Editing a nanobody against a Paracoccaceae antibiotic biosynthesis monooxygenase

The surface covered by this nanobody lay across helices, strands and connecting loops of an antibiotic biosynthesis monooxygenase from Paracoccaceae. It offered a mixture of acidic, basic, neutral polar and hydrophobic side chains.

Target sequence: MGPPGMSLYVTARFRARAGQADQLIPLLVELADHSRTEPGCLSYDYFRSGDRFTSFEHWATPQAETGHNQTAYLDAILTRILPLLDGRPEVTRWSRLSQDDDRGRTGAVRED

Starting nanobody: EVQLVESGGGLVQPGGSLRLSCAASGRINDAYLRAWYRQAPGKGRELVAGIDYWDDIKYADSVKGRFTISRDNAKNTLYLQMNSLRPEDTAVYYCAAPNSWYGFGDDVGPDYYRYWGQGTLVTVSS

Structure prediction before any mutation:
């Protein structure tokens, strides 16, 4: 049970339309640079493998990510980005695993 | 600012059909998920159907095969064709739109949507 305002990790995975991957790059770099200036953005990066892309985002609170998703800036740049995508981005919100999650606290673990 | 206005509700007999329309004034990004919700007396709002930019569609199980969501982006209008209507479909129907790009996912509920129309009443009765 974490404290109020626990941080949030987000990935958004997507593919470029055929032939469009290079056009995405400057838009994604611009979006990441802008996002890093927003309240509560701890980090924001994009990564590419061929025509596949993902963000890796870290927000101080869920409210910071909500605020990001409601900015006029994001609304505007998405009109330029989404036509270049082959389908809907898959967005996943993650909780960071803790030391306690690692310990295998369910008992009945047999040695060896 | 965005306003959503529903129309097309009314009184219809069981087995009948209605077509609901939702006209938007102001700018809604075409990439954003658009949805119909309904609220029966004494119940919470429930999703009826949603559609996203890529025309991926989700229906409530109770309406699947009977209702069809569609949109016309040039007219900034969302539609719900309702066939084989049942008394259980009696509700106020609302269209909803977010102010963010989120698509369908685990977090899609009424709180995801920023803009709501005032609703249009559909009554299915003999």
């Amino acid at each position: 049970m974490g404290p109020p305002g626990m941080s949030l990790y987000v990935t958004a995975r997507f593919r470029a339309r055929a032939g469009q991957a290079d056009q995405l790059i400057p838009l994604l770099v611009e979006l990441a640079d802008h996002s890093r200036t927003e309240p509560g953005c701890l980090s924001y990066d994009y990564f590419r493998s061929g025509d596949r892309f993902t963000s890796f985002e870290h927000w101080a609170t869920p409210q910071a990510e909500t605020g990001h998703n409601q900015t006029a800036y994001l609304d505007a740049i998405l009109t330029r980005i989404l036509p270049l995508l082959d389908g809907r981005p898959e967005v996943t919100r993650w909780s960071r695993l803790s030391q306690d999650d690692d310990r295998g606290r369910t008992g009945a673990v047999r040695e060896d | 600012e965005v306003q959503l206005v529903e129309s097309g509700g009314g009184l219809v007999q069981p087995g009948g059909s209605l077509r609901l329309s939702c006209a938007a004034s102001g700018r809604i990004n075409d990439a954003y998920l658009r949805a119909w919700y309904r609220q029966a007396p004494g119940k919470g709002r429930e999703l009826v159907a949603g559609i996203d930019y890529w025309d991926d569609i989700k229906y409530a199980d109770s309406v699947k095969g009977r209702f069809t969501i569609s949109r016309d982006n040039a007219k900034n209008t969302l539609y719900l064709q309702m066939n084989s209507l049942r008394p259980e479909d009696t509700a106020v129907y609302y269209c909803a739109a977010p102010n963010s790009w989120y698509g369908f996912g685990d977090d899609v509920g009424p709180d995801y949507y920023r803009y709501w129309g005032q609703g249009t009443l559909v009554t299915v009765s003999s």

Every structure and binding outcome here was a prediction, and none was tested by experiment. Residues are numbered sequentially along each chain, without an antibody numbering scheme.

At the start, the binder's R27, N29 and Y32 in CDR1 gathered around target D75. In CDR2, D52 and D56 formed salt bridges with target R88, while W54 lay against the loop carrying that arginine. In CDR3, W101 met a hydrophobic patch, and Y102 hydrogen-bonded to target E65, N69 and R93.

Round 1 tried W101N in CDR3, giving a poorer predicted binder than the starting design. The tryptophan had rested on target L74, L78 and P89, whereas the variant could not be placed reliably. A small polar amide was probably ill suited to covering this hydrophobic patch. The edit was dropped.

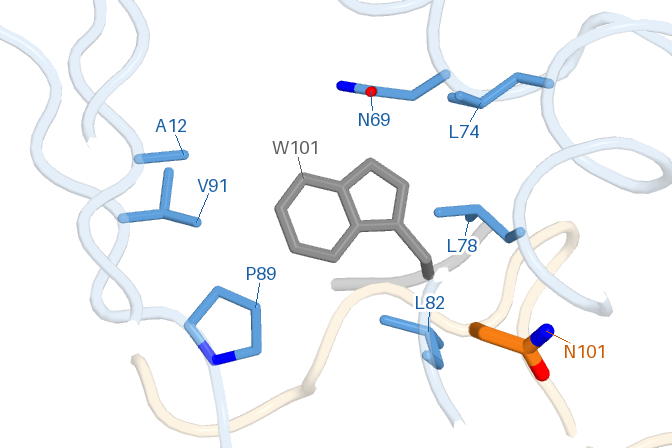
W101N laid onto the earlier pose, with the old side chain gray, the new one orange and target residues including L74, L78 and P89 blue. In every panel, a dashed line is a polar contact in that particular model; the text counts only contacts that most of the models share.

Round 2 combined D52N/W54F/Y102F across CDR2 and CDR3, and computed binding went down. The edits removed the charge paired with target R88, shrank the ring lying on the R88 loop, and deleted the hydroxyl available to target E65 and R93. No dependable pose emerged to show which loss mattered, and the starting design stayed.

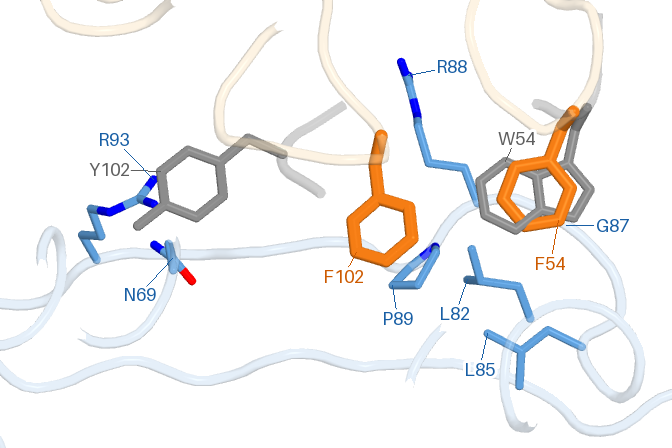
W54F and Y102F near target N69, L82, R88 and R93.

Round 3 made Y112F in CDR3, and the prediction was essentially unchanged. Neither ring made lasting contact with the target, so the hydroxyl apparently had little to contribute in this pose. The edit was not kept.

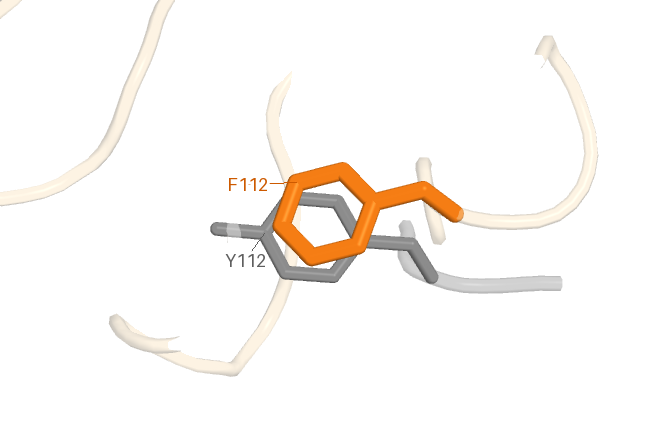
Y112F, with no target residue close enough to be drawn.

In round 4, N29S/Y102L/Y112F came out about level with the starting design. In CDR1, serine only grazed target D75 and T79, where asparagine had hydrogen-bonded to D75. Leucine at 102 gave up the tyrosine's hydrogen bonds for a light touch on target N69, and position 112 remained unengaged. The contacts did not explain why these losses were tolerated. The starting design was retained.

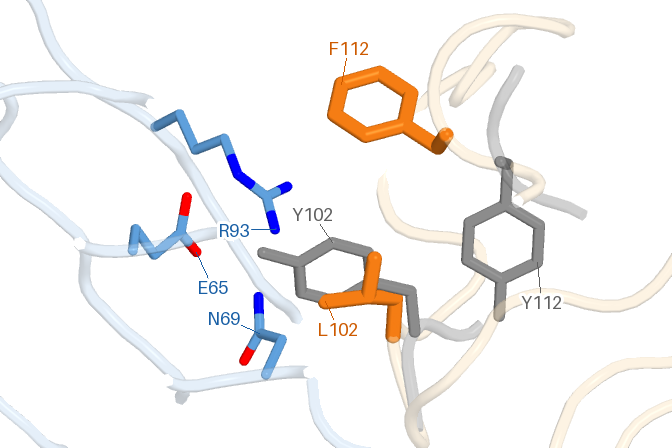
Y102L and Y112F with target E65, N69 and R93.

Round 5 introduced R27S/W54Q/F104Y, one edit in each CDR, and the predicted effect was negative. Binder R27 had paired with target D75, W54 had covered target L82 and the R88 loop, and the backbone of F104 had hydrogen-bonded to R88. Losing a charge and a broad ring could have been costly, but the variant's placement was too uncertain to tell. It was set aside.

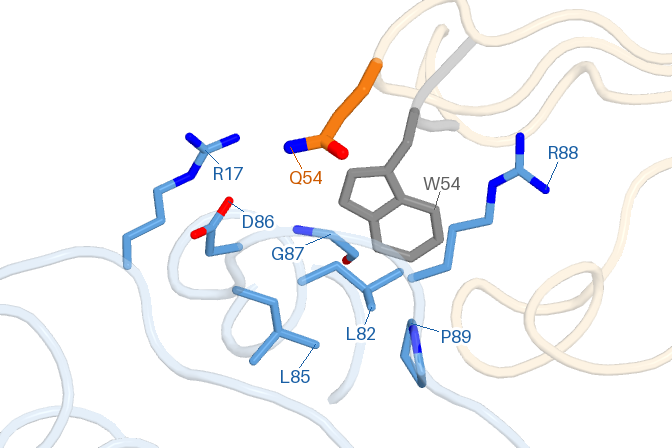
W54Q beside target L82, L85, G87, R88 and P89.

Round 6 tested D56E/K58N/Y102F, which came out ahead in the prediction. In CDR2, the longer glutamate merely brushed target R88 in place of the aspartate's salt bridge, and position 58 had no stable contact before or after. Binder F102 traded hydrogen bonds for packing against target N69, L74 and V91, while the unedited W54 gained a hydrogen bond to the backbone of target L85. These gains may have outweighed the polar losses, though no single edit could be credited. This became the best design so far.

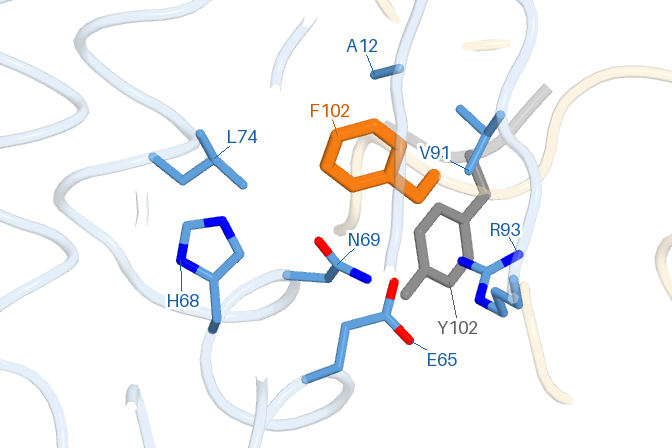
Y102F among target E65, N69, L74, V91 and R93.

Round 7 applied P98I/F102Y/Y112F within CDR3, and computed binding went up. The pose shifted. Binder I98 came just within reach of target N69 and Q70, where proline had made no lasting contact. The restored Y102 hydrogen-bonded to target E65 and R93 while lying against N69 and V91, and the backbone of F112 bonded to target Q70. Elsewhere, binder W54 moved its hydrogen bond from the backbone of target L85 to that of G87, and N99 gained one to the backbone of target D75.

Y112F had been neutral alone in the starting design, so any benefit from it probably depended on its new surroundings. Removing proline's backbone constraint may have let the loop settle differently. All three edits were carried forward.

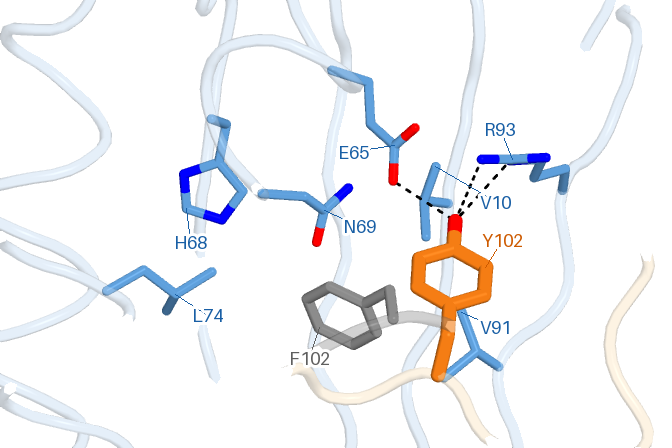
F102Y with target E65, N69, V91 and R93.

Round 8 made F104I in CDR3, and the result was a better predicted binder. Both side chains only skimmed target R88, so the local contacts offered no explanation. Binder W101 did gain packing against target L28, hinting at an indirect adjustment of the loop. The isoleucine was kept.

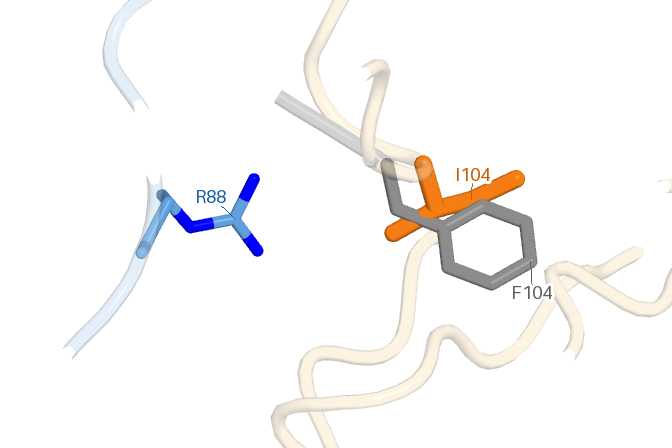
F104I next to target R88.

Round 9 tried W101M, and the predicted effect was positive. The tryptophan had by then been touching target F14, L28, L31, L78, I81, L85 and P89, of which methionine retained F14, L78 and P89. A longer list of neighbours was therefore no guarantee of a better prediction. Together with W101N, this suggested that the patch favored a hydrophobic side chain, and that a flexible one fitted more easily than a bulky ring. M101 joined the best design so far.

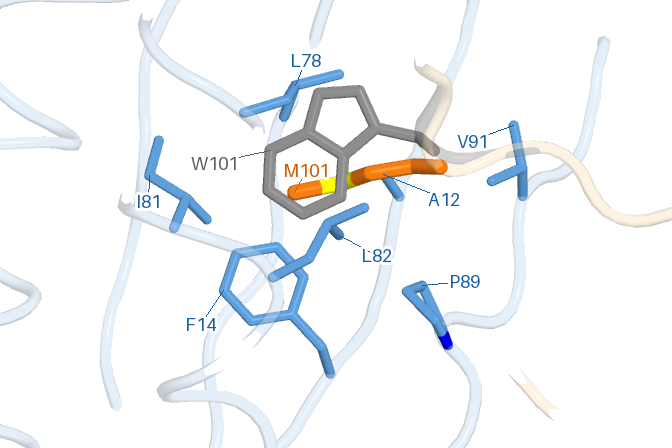
W101M among target F14, L78, I81, L82 and P89.

In round 10, Y53D in CDR2 sent computed binding sharply down. The tyrosine had leaned on target L82, whereas aspartate found no steady partner. The pose moved, breaking the hydrogen bond from binder W54 to target G87 and the packing of binder I98 and R114 on target N69 and Q70. A short, charged side chain was probably a poor cover for leucine, and the disturbance reached well beyond it. The edit was discarded.

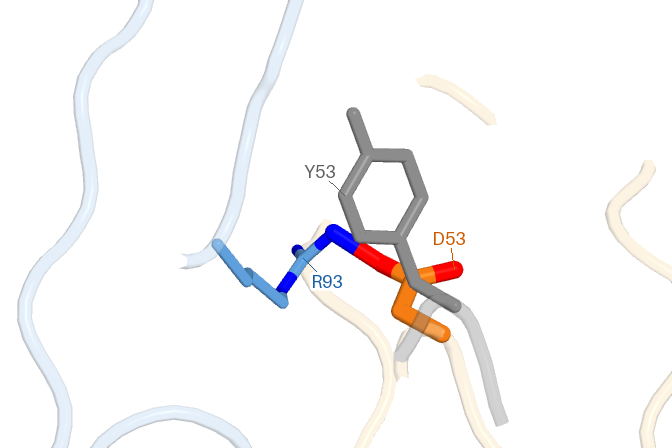
Y53D with target R93, the old binder laid onto the new pose.

Round 11 paired R27I/R34M in CDR1 and produced a better predicted binder. Neither position held a steady target contact before or after, R27 having already lost its initial salt bridge. The edits removed two positive charges, but direct contacts did not account for the gain. Both were carried forward.

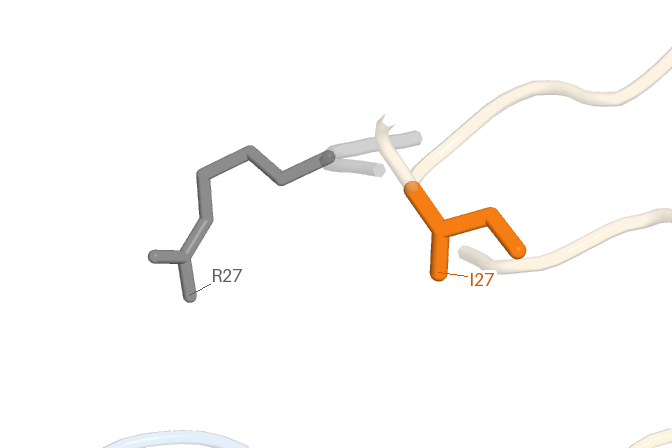
R27I, with no target residue near enough to be shown.

Round 12 brought N99S/Y102H/R114G into CDR3 and came out far behind in the prediction. Serine still hydrogen-bonded to target D75 but lost the asparagine's bond to T79. Histidine held target E65 without the tyrosine's link to R93. Glycine gave up the arginine's salt bridge with target D75, its hydrogen bond to Q70 and its packing on A72. New hydrogen bonds elsewhere apparently could not compensate for this thinner polar network, and the edits were dropped.

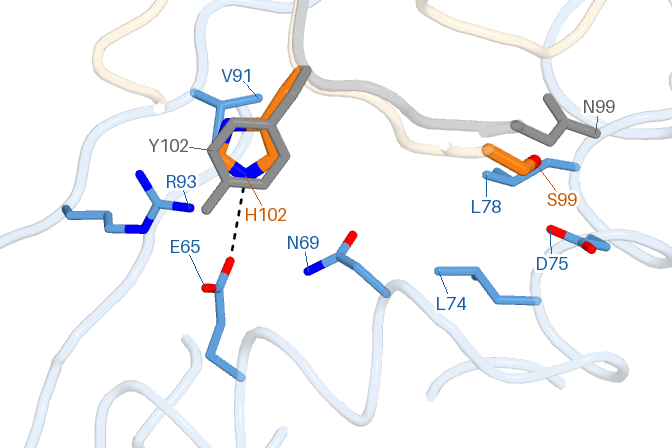
Y102H and N99S with target E65, N69, D75 and R93.

For E56R/D111G/F112L in round 13, the predicted effect was negative. The two CDR3 positions kept their hydrogen bonds to target Q70, which ran through the binder's backbone, and leucine still rested on target N69. The new R56, however, put positive charge beside target R88, and the salt bridges from binder D52 to R88 and binder R114 to target D75 disappeared. Repulsion was a plausible cause, although E56R was not tested alone. The round 11 design remained the best so far.

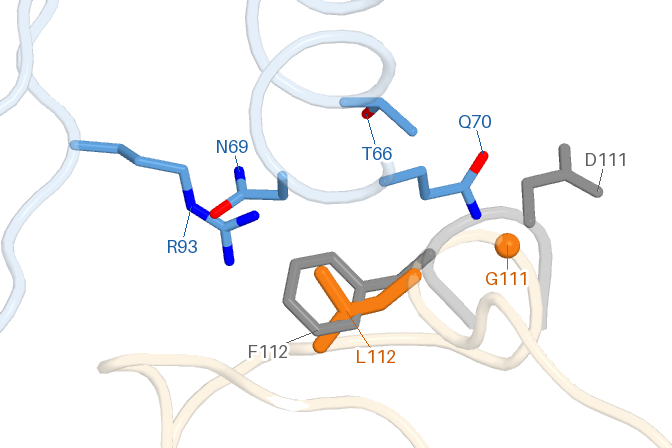
F112L and D111G near target T66, N69, Q70 and R93.

Round 14 tried I98L/N99Y/Y102L in CDR3, yielding a much poorer predicted binder. The old residues had packed on target N69 and Q70 and hydrogen-bonded to D75, T79, E65 and R93. The variant had no trustworthy pose, so crowding by the large Y99 and loss of the polar bonds at 102 remained only possible explanations. None of the edits was kept.

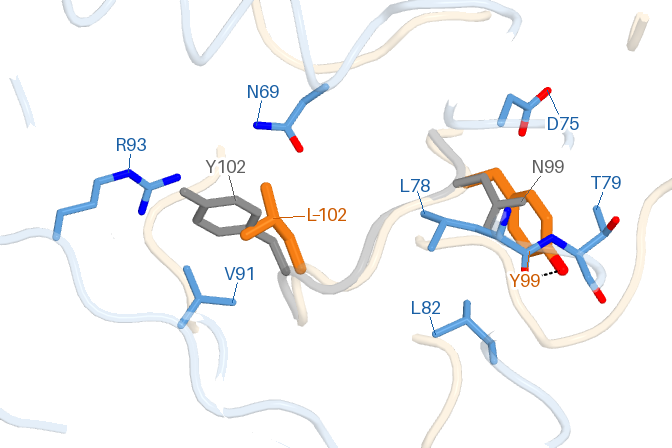
N99Y and Y102L with target N69, D75, T79, V91 and R93.

With M101W/Y102L/Y113F in round 15, computed binding fell steeply. Tryptophan returned to the hydrophobic patch but missed target F14. Leucine at 102 kept only the packing on target V91, and F113, further along CDR3, lost the backbone hydrogen bond to target Q70. Round 9 had already favored methionine over tryptophan, and the missing polar bonds probably added to the cost. The variant was set aside.

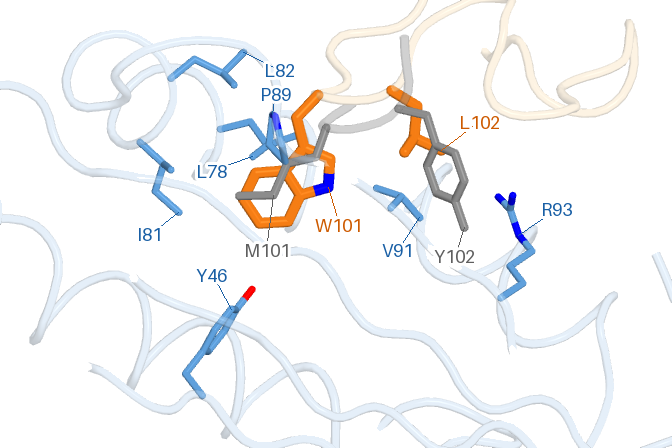
M101W and Y102L among target L78, I81, P89, V91 and R93.

Round 16 made the single CDR3 edit R114N, and the predicted effect was strongly negative. Asparagine preserved the hydrogen bond and packing at target Q70, but lost the packing on A72 and the salt bridge with D75. Binder Y32 also stopped packing on D75, and binder Y113 lost its bond to Q70. This isolated change suggested that arginine's reach and charge both served the site and steadied neighbouring contacts. R114 stayed.

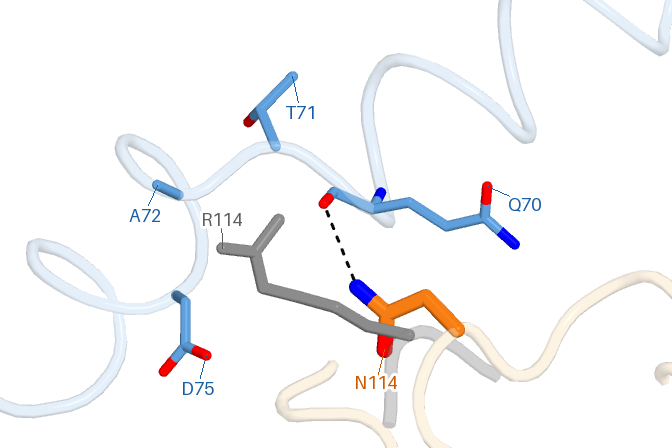
R114N beside target Q70, T71, A72 and D75.

Round 17 combined Y53N/Y102M/G103Q, which finished far behind the best design so far in the prediction. Asparagine scarcely reached target L82, where tyrosine had packed. Methionine lay on target V91 and R93 without the former hydrogen bonds to E65 and R93. Glutamine went beyond glycine's slight contact, packing on target R88 and bonding to the backbone of P89, but the gains seemingly failed to offset the loss of both tyrosines. The edits were discarded.

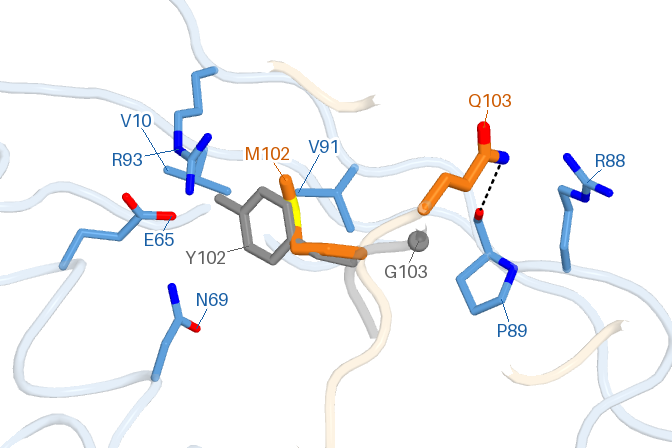
Y102M and G103Q with target E65, R88, P89, V91 and R93.

Round 18 tested W54Y/E56Y/Y102L, and computed binding dropped a long way. Binder Y54 kept the bond to target G87 but lost the tryptophan's contact with P89, while Y56 settled against target R88. Leucine at 102 again held only target V91, and binder I98 and R114 lost packing around target N69 and Q70. Extra contact at R88 apparently did not repay these losses, and the variant was not kept.

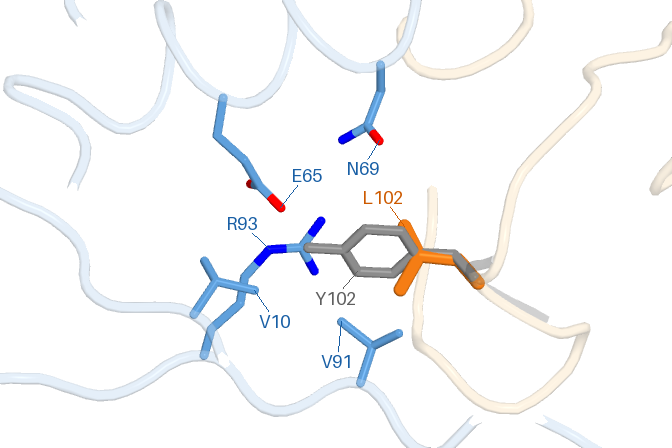
Y102L with target V10, E65, N69, V91 and R93.

The overall best was the round 11 design, a far better predicted binder than the start, with a confidently modelled interface. It carried R27I/R34M/D56E/K58N/P98I/W101M/F104I/Y112F, position 102 having returned to tyrosine.

Final nanobody: EVQLVESGGGLVQPGGSLRLSCAASGIINDAYLMAWYRQAPGKGRELVAGIDYWDEINYADSVKGRFTISRDNAKNTLYLQMNSLRPEDTAVYYCAAINSMYGIGDDVGPDFYRYWGQGTLVTVSS

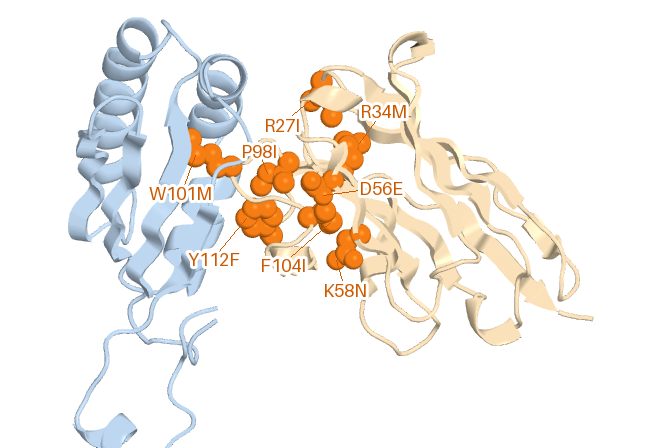
The whole final complex, with the target pale blue, the binder pale orange and side chains that differ from the start as orange spheres.

The predictions favored a binder whose CDR3 carried most of the interface. Single edits gave the clearest evidence: a flexible hydrophobic methionine at 101 for target F14, L78 and P89, a long, positive arginine at 114 spanning target Q70 and D75, and, in CDR2, tyrosine over aspartate at 53 against target L82. Tyrosine at 102 suited its mixed site, bonding to target E65 and R93 while covering V91. That preference was less certain, since every replacement came with other edits, and early variants with leucine or phenylalanine held level or improved.

Around these positions, the favored design met target R88 with acidic D52 and the broad ring of W54, and target D75 with hydrogen bonds from Y32, N99 and Y115. It held target Q70 through I98 and the backbone of binder residues 111 to 113. The predictions argued against small polar or charged residues on the hydrophobic patches, a short neutral residue at 114 and, more tentatively, positive charge beside target R88.